Q: The target is a glutaredoxin from Pseudomonadota.

Target sequence: MAKTTIYTTRFCPYCLAAKALLRKKGVDFEEIDVSGDPEGRARMTQKAGGRHTVPQIFIAGTHVGGFDDLSAMDRAGKLDRLLTSEAGATP

Starting nanobody, the first reference: QVQLQESGGGLEQPGGSLRLSCATSGVTAGSYPLGWYRQAPGKQRELVATFLNDDFTFYADFVEGRFTISRDNAKNTVYLQMNGLRPEDTAVYYCHAHDRDGGDDDEDAYWGQGTQVTVSS

In silico complex, binder last:
Amino acid sequence: MAKTTIYTTRFCPYCLAAKALLRKKGVDFEEIDVSGDPEGRARMTQKAGGRHTVPQIFIAGTHVGGFDDLSAMDRAGKLDRLLTSEAGATP
Amino acid sequence: QVQLQESGGGLEQPGGSLRLSCATSGVTAGSYPLGWYRQAPGKQRELVATFLNDDFTFYADFVEGRFTISRDNAKNTVYLQMNGLRPEDTAVYYCHAHDRDGGDDDEDAYWGQGTQVTVSS
């Protein structure tokens, strides 16, 4: 089963907003906190195609991007469809 | 160069109201996020409310519709209207600004000195 992963830092409001949106959709997600973790940030950057900022969100193996990308996908009606294909993990 | 100065805190009774102000200087127009955090004694600092762009605001769940963030761009001031205050809202409230222009890699942003809000029974 594919899963949702979000990379975050401690004080990032975009990260908090992204998590809130995912929770509103009923998604269980894995949070990877990269605060003060240069090696973790580097691993995120490599998986995110060179994007070094947080949040970085992955759903069902697809790199969604950051909060702006997640929010745009939701407004376009595409997020619910992607999450439905990913839904099957723990509620 | 960025400077943030909070004011408007104080002592209030449960159910009361306060309006916090944050005077900003050196913050580039359109730089986000811009808003408020708080820290109660012995707790981690937590987001209260913030602008994430020109038209979008985000509120923490504990706000429950009691607080409203607003701003006056002509005065470079961000406000937090706090209604229905509760003892658990007792905290130092910090203004928070972030420079997201290209080239910035600081995951932490600029913080004000904080303003104390105390809600007693």

Structures and binding outcomes alike here are computed, not measured in a laboratory. Is predicted binding to the target worse or better with p.Leu52Phe, in CDR2 of the nanobody?

A: Worse, by prediction, so the starting design stays the reference. Its Leu52 rests against Pro13 and Tyr14 on a target helix, and its backbone hydrogen-bonds to Tyr14. Phe52 cannot be placed with confidence. Perhaps the larger aromatic ring fits this spot less well than leucine does.

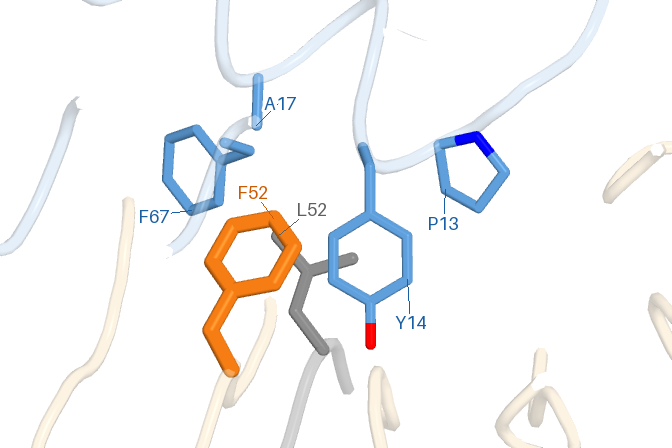
Close-up of p.Leu52Phe near target residues Pro13, Tyr14, Ala17 and Phe67, with the old side chain gray, the new one orange and the target blue. Here and below, any dashes link polar atoms that lie close in one sampled model; the text goes by what most predictions agree on, which may be fewer bonds.

Q: I'd be much obliged if you could tell me whether p.Leu52Lys together with p.Phe58Ser, both in CDR2, improves the predicted affinity of the binder.

A: No, predicted affinity drops, and the reference is unchanged. Leu52 has the contacts just described, while Phe58 lies against Leu16, Ala17 and Ala20 of the target. Neither new side chain is placed confidently. Swapping two greasy residues for a charged one and a small polar one probably suits this nonpolar surface poorly, though the pair cannot show which mutation costs more.

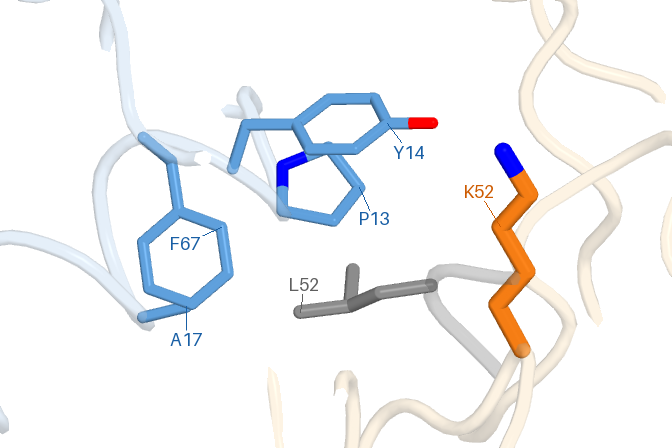
Close-up of p.Leu52Lys near target residues Pro13, Tyr14, Ala17 and Phe67.

Q: Compare the p.Glu107Gly candidate, changed in CDR3, with the reference: which is predicted to bind the target more tightly?

A: Neither; the two look equivalent in the predictions, and the reference stays. Glu107 has no lasting contact with the target, and neither does Gly107. That fits a position where losing a charged side chain matters little.

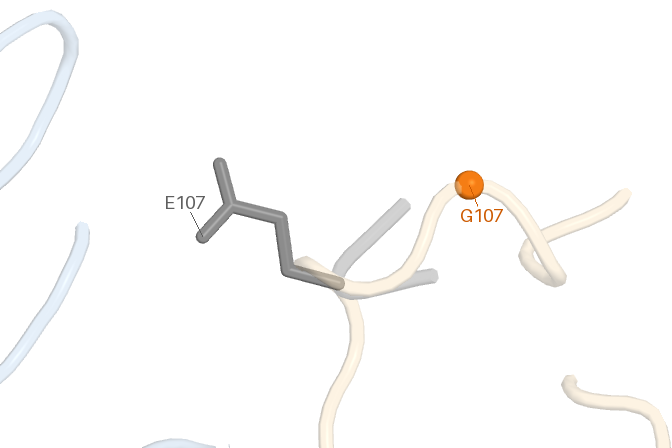
Close-up of p.Glu107Gly, with no target residue close enough to be drawn.

Q: Evaluate the predicted effect of p.Arg100Phe, also in CDR3, on affinity for the target.

A: There is no discernible effect on predicted affinity, so the mutation is not carried forward. Arg100 makes no steady contact in this reference, and Phe100 only grazes the target's Tyr14. So slight a contact probably adds little.

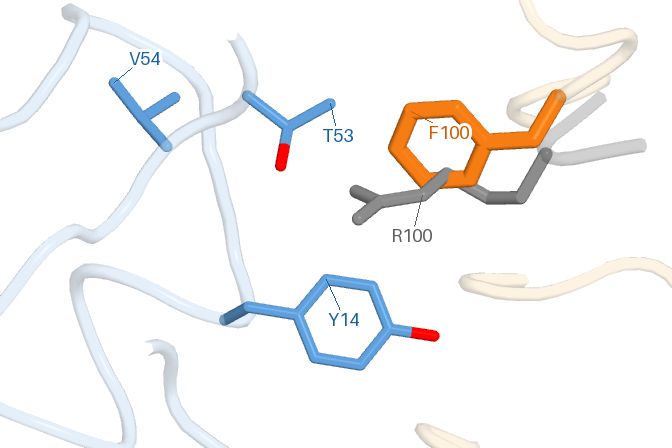
Close-up of p.Arg100Phe near target residues Tyr14, Thr53 and Val54.

Q: I would like to know how the p.Phe58Val candidate compares with the reference in predicted affinity. This time position 58 changes alone.

A: It falls short of the reference, which therefore stays. Phe58 covers Leu16, Ala17 and Ala20 on the target helix, whereas Val58 has no confident placement. Valine is nonpolar too, so greasiness alone seems not to be enough; the likely shortfall is size.

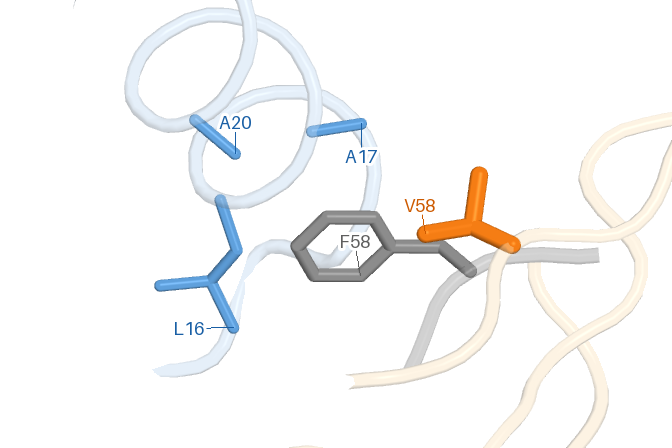
Close-up of p.Phe58Val near target residues Leu16, Ala17 and Ala20.

Q: Does p.His96Ile, in CDR3, bring about stronger predicted binding than that of the reference?

A: No; predicted binding matches the reference, which is kept. His96 touches the target's Pro13, and Ile96 does not. The binder's Trp111 also loses its contact with the target's Phe11. The contacts do not explain why these losses carry no visible penalty.

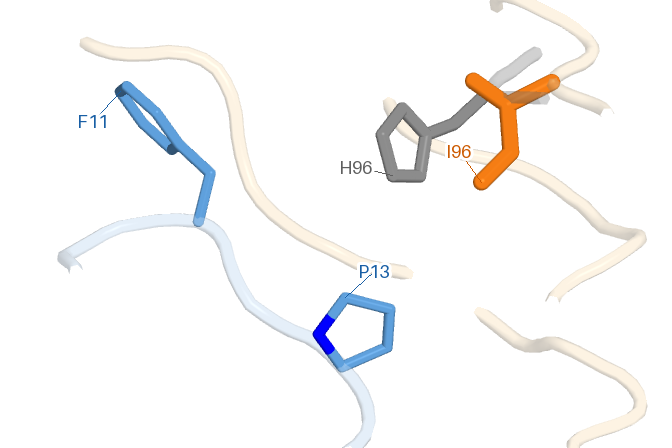
Close-up of p.His96Ile near target residues Phe11 and Pro13.

Q: Is predicted binding worse or better with p.His98Phe and p.Asp101Glu, made together in CDR3?

A: Better, according to the predictions, and this candidate becomes the reference. The contacts offer no reason: neither position holds the target steadily before or after the change. Since the two mutations arrive together, the gain cannot be assigned to either one.

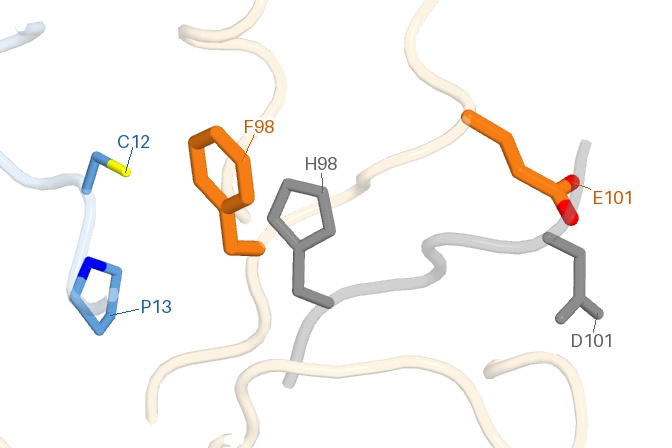
Close-up of p.His98Phe and p.Asp101Glu near target residues Cys12 and Pro13.

Q: Starting from that new reference, do p.Gly30Ser in CDR1 and p.Ala109Gln in CDR3 together improve the predicted affinity?

A: No, affinity is predicted to drop, and both mutations are left out. Gly30 and Ala109 make no steady contact with the target. Ser30 makes none either, and Gln109 gains only a marginal touch on Arg10 and Phe11. Nothing in these contacts accounts for the decline, nor do they separate the two mutations.

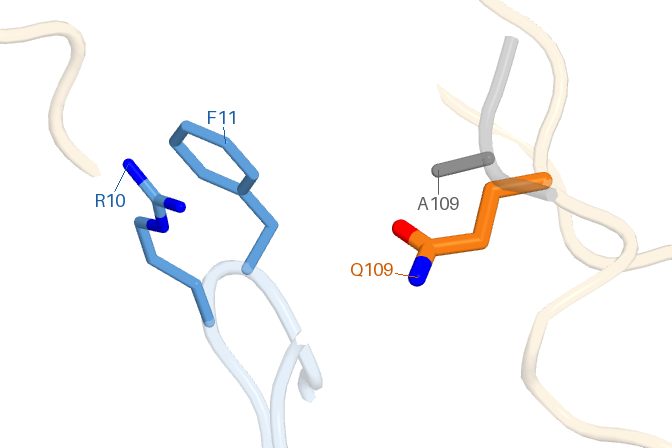
Close-up of p.Ala109Gln near target residues Arg10 and Phe11.

Q: Compare the p.Phe56Arg candidate, changed in CDR2, with the reference: which has the tighter predicted binding?

A: Neither; they are predicted to be about equal, and Phe56 is retained. Phe56 sits against the target's Phe67. Arg56 keeps that contact and adds a hydrogen bond to Ser71, but it also brings its positive charge close to Arg75. The new bond and the like-charge repulsion may roughly cancel.

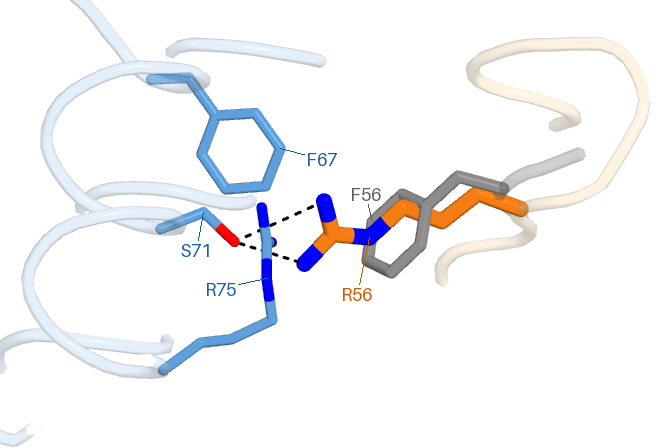
Close-up of p.Phe56Arg near target residues Phe67, Ser71 and Arg75.

Q: Evaluate the effect of p.Ser31Asp, in CDR1, on predicted affinity.

A: Predicted affinity increases, and the candidate becomes the reference. Neither Ser31 nor Asp31 touches the target steadily; the differences appear elsewhere in the binder. Phe98 now rests on Tyr14, Arg100 forms a salt bridge with Asp68, and the backbone of Gly103 hydrogen-bonds to Arg41. Against that, Pro33 and His96 lose their contacts with Pro13. The new CDR3 contacts may account for the gain, but how Asp31 would bring them about is not evident.

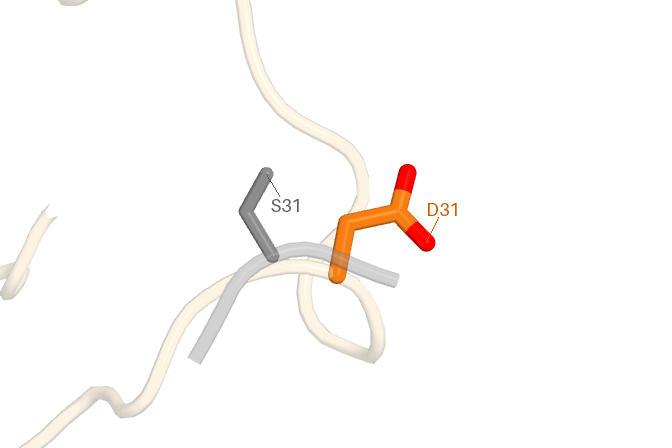
Close-up of p.Ser31Asp, with no target residue close enough to be drawn.

Q: How does the candidate with p.Phe58Gly in CDR2 and p.Asp106Tyr in CDR3 compare with this reference in predicted affinity?

A: It falls far short, so the reference remains. Phe58 again covers Leu16, Ala17 and Ala20, while Asp106 lies loosely near Thr9, Arg10, Phe11 and Ser35. Neither replacement is placed with confidence. Glycine has no side chain to cover the helix, which probably contributes, in line with the predicted loss from p.Phe58Val alone. The share due to Tyr106 remains unknown.

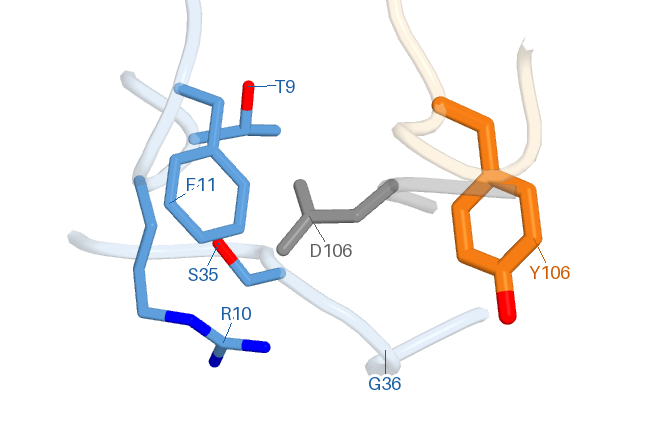
Close-up of p.Asp106Tyr near target residues Thr9, Arg10, Phe11, Ser35 and Gly36.

Q: Does p.Pro33Ala, in CDR1, bring about stronger predicted binding than that of the reference?

A: Yes, stronger binding is predicted, and Ala33 is carried forward in the new reference. Pro33 touches only Tyr14 in the previous reference; Ala33 meets both Pro13 and Tyr14. Elsewhere, His96 regains Pro13 and Asp108 forms a salt bridge with Arg41. The small, nonpolar alanine may simply allow a closer fit here.

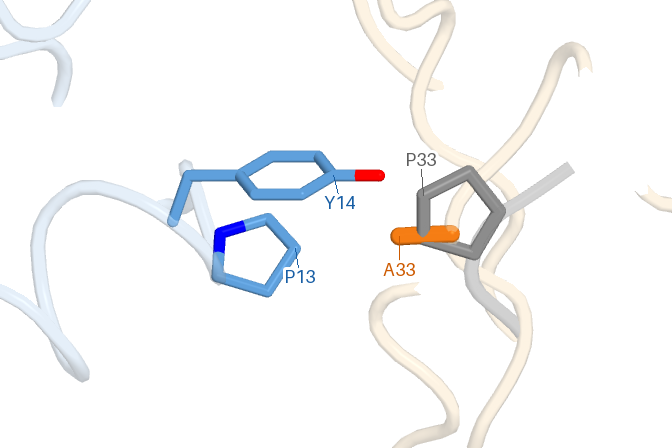
Close-up of p.Pro33Ala near target residues Pro13 and Tyr14.

Q: Against this newer reference, is predicted binding worse or better with p.Phe56Arg?

A: Neither; it is predicted to be essentially unchanged, and Phe56 stays. As before, Arg56 keeps Phe67 and gains a hydrogen bond to Ser71 while lying near the like-charged Arg75. This time the salt bridge between Asp108 and Arg41 also disappears. A balance of gains and losses remains a plausible reading.

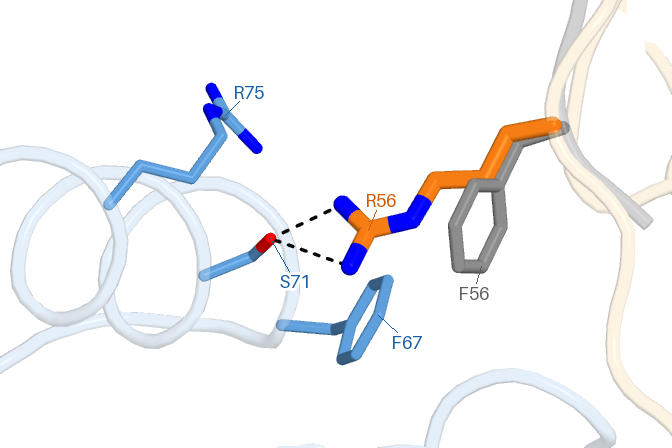
Close-up of p.Phe56Arg in the newer reference, near target residues Phe67, Ser71 and Arg75.

Q: Do p.Asn53Ser in CDR2 and p.Asp105Tyr in CDR3, taken together, improve the predicted affinity?

A: No, predicted affinity is steady, and neither mutation is adopted. Position 53 has no steady contact with either residue. Asp105, however, touches Ser35, hydrogen-bonds to the backbone of Gly36 and forms a salt bridge with Arg41, and Tyr105 keeps none of this. The contacts do not explain why so much can vanish without a predicted cost.

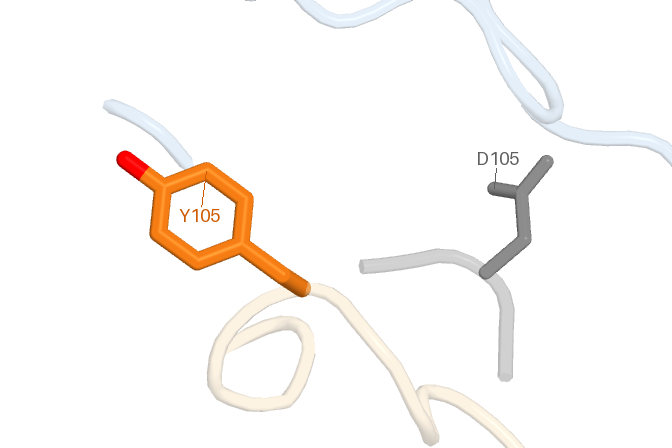
Close-up of p.Asp105Tyr, with no target residue close enough to be drawn.

Q: Compare the candidate carrying p.Asn53Ser alone with the reference: which is predicted to bind more tightly?

A: Neither; the predictions rank them about the same, and the reference stays. Asn53 and Ser53 both lack steady contact with the target, so exchanging one polar side chain for another probably matters little. The mutation therefore shows no sign of masking a large cost from Tyr105 in the pair.

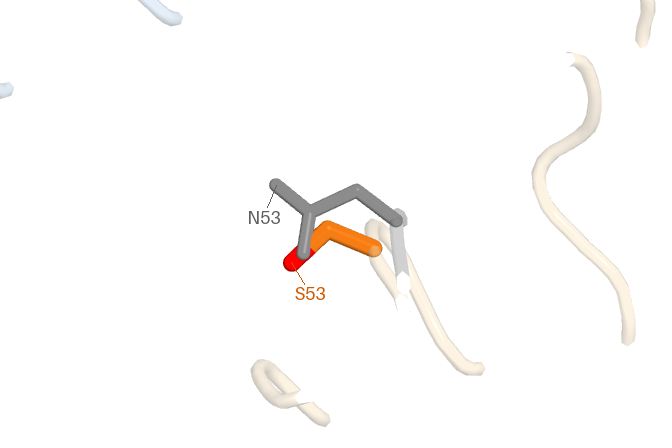
Close-up of p.Asn53Ser, with no target residue close enough to be drawn.

Q: Evaluate the predicted effect of p.Leu52Phe on affinity, now in the current reference.

A: Predicted affinity decreases, and Leu52 is kept. Here Leu52 touches Pro13, Tyr14 and Phe67, with its backbone hydrogen-bonded to Tyr14. Phe52 is placed this time: it holds all three residues and adds Ala17, but the backbone hydrogen bond is gone. That loss may outweigh the extra nonpolar contact.

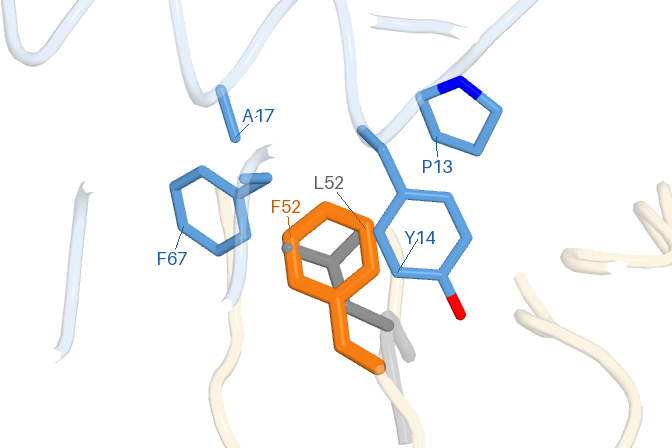
Close-up of p.Leu52Phe in the current reference, near target residues Pro13, Tyr14, Ala17 and Phe67.

Q: Which design stands as the overall best, and what does it change?

A: It is the reference that gained p.Pro33Ala, which also carries p.His98Phe, p.Asp101Glu and p.Ser31Asp. It is predicted to bind far better than the starting design, with moderate confidence in the modelled interface.

Final nanobody: QVQLQESGGGLEQPGGSLRLSCATSGVTAGDYALGWYRQAPGKQRELVATFLNDDFTFYADFVEGRFTISRDNAKNTVYLQMNGLRPEDTAVYYCHAFDREGGDDDEDAYWGQGTQVTVSS

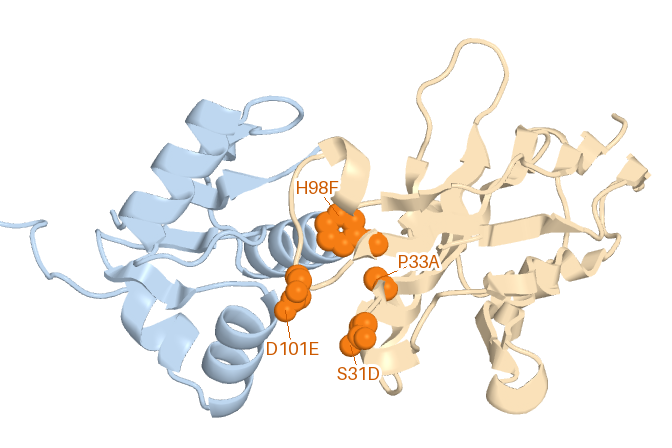
The whole final complex, with the target pale blue, the binder pale orange and the side chains that differ from the start shown as orange spheres.

Q: What, then, does this target want from a binder?

A: The predictions favor a nonpolar core laid against the target helix. Position 58 wants a large aromatic: phenylalanine covers Leu16, Ala17 and Ala20, valine alone is predicted to be worse, and serine and glycine appear only in pairs that lose. Position 52 wants leucine, with its backbone bonded to Tyr14. Phenylalanine is disfavored there twice, and lysine fails alongside a change at 58. At position 33, small alanine is favored over proline, against Pro13 and Tyr14.

Around that core, CDR3 supplies polar and charged contacts. In the final model, Arg100 pairs with Asp68, while Asp105 and Asp108 pair with Arg41. These suit the target's charges, but their worth is less certain: Tyr105 costs nothing visible in its pair, and Arg100 is tested only before its salt bridge appears. Phe98 lies against Cys12, Pro13 and Tyr14, though its benefit cannot be separated from that of Glu101. Asp31 is favored without touching the target.

Some positions look tolerant. Phenylalanine and arginine are predicted to be equivalent at 56, as are asparagine and serine at 53; glycine at 107 and isoleucine at 96 also match their references. What to avoid, above all, is shrinking Phe58 or replacing Leu52. Changing Gly30 and Ala109 together is also disfavored, for reasons the contacts leave open.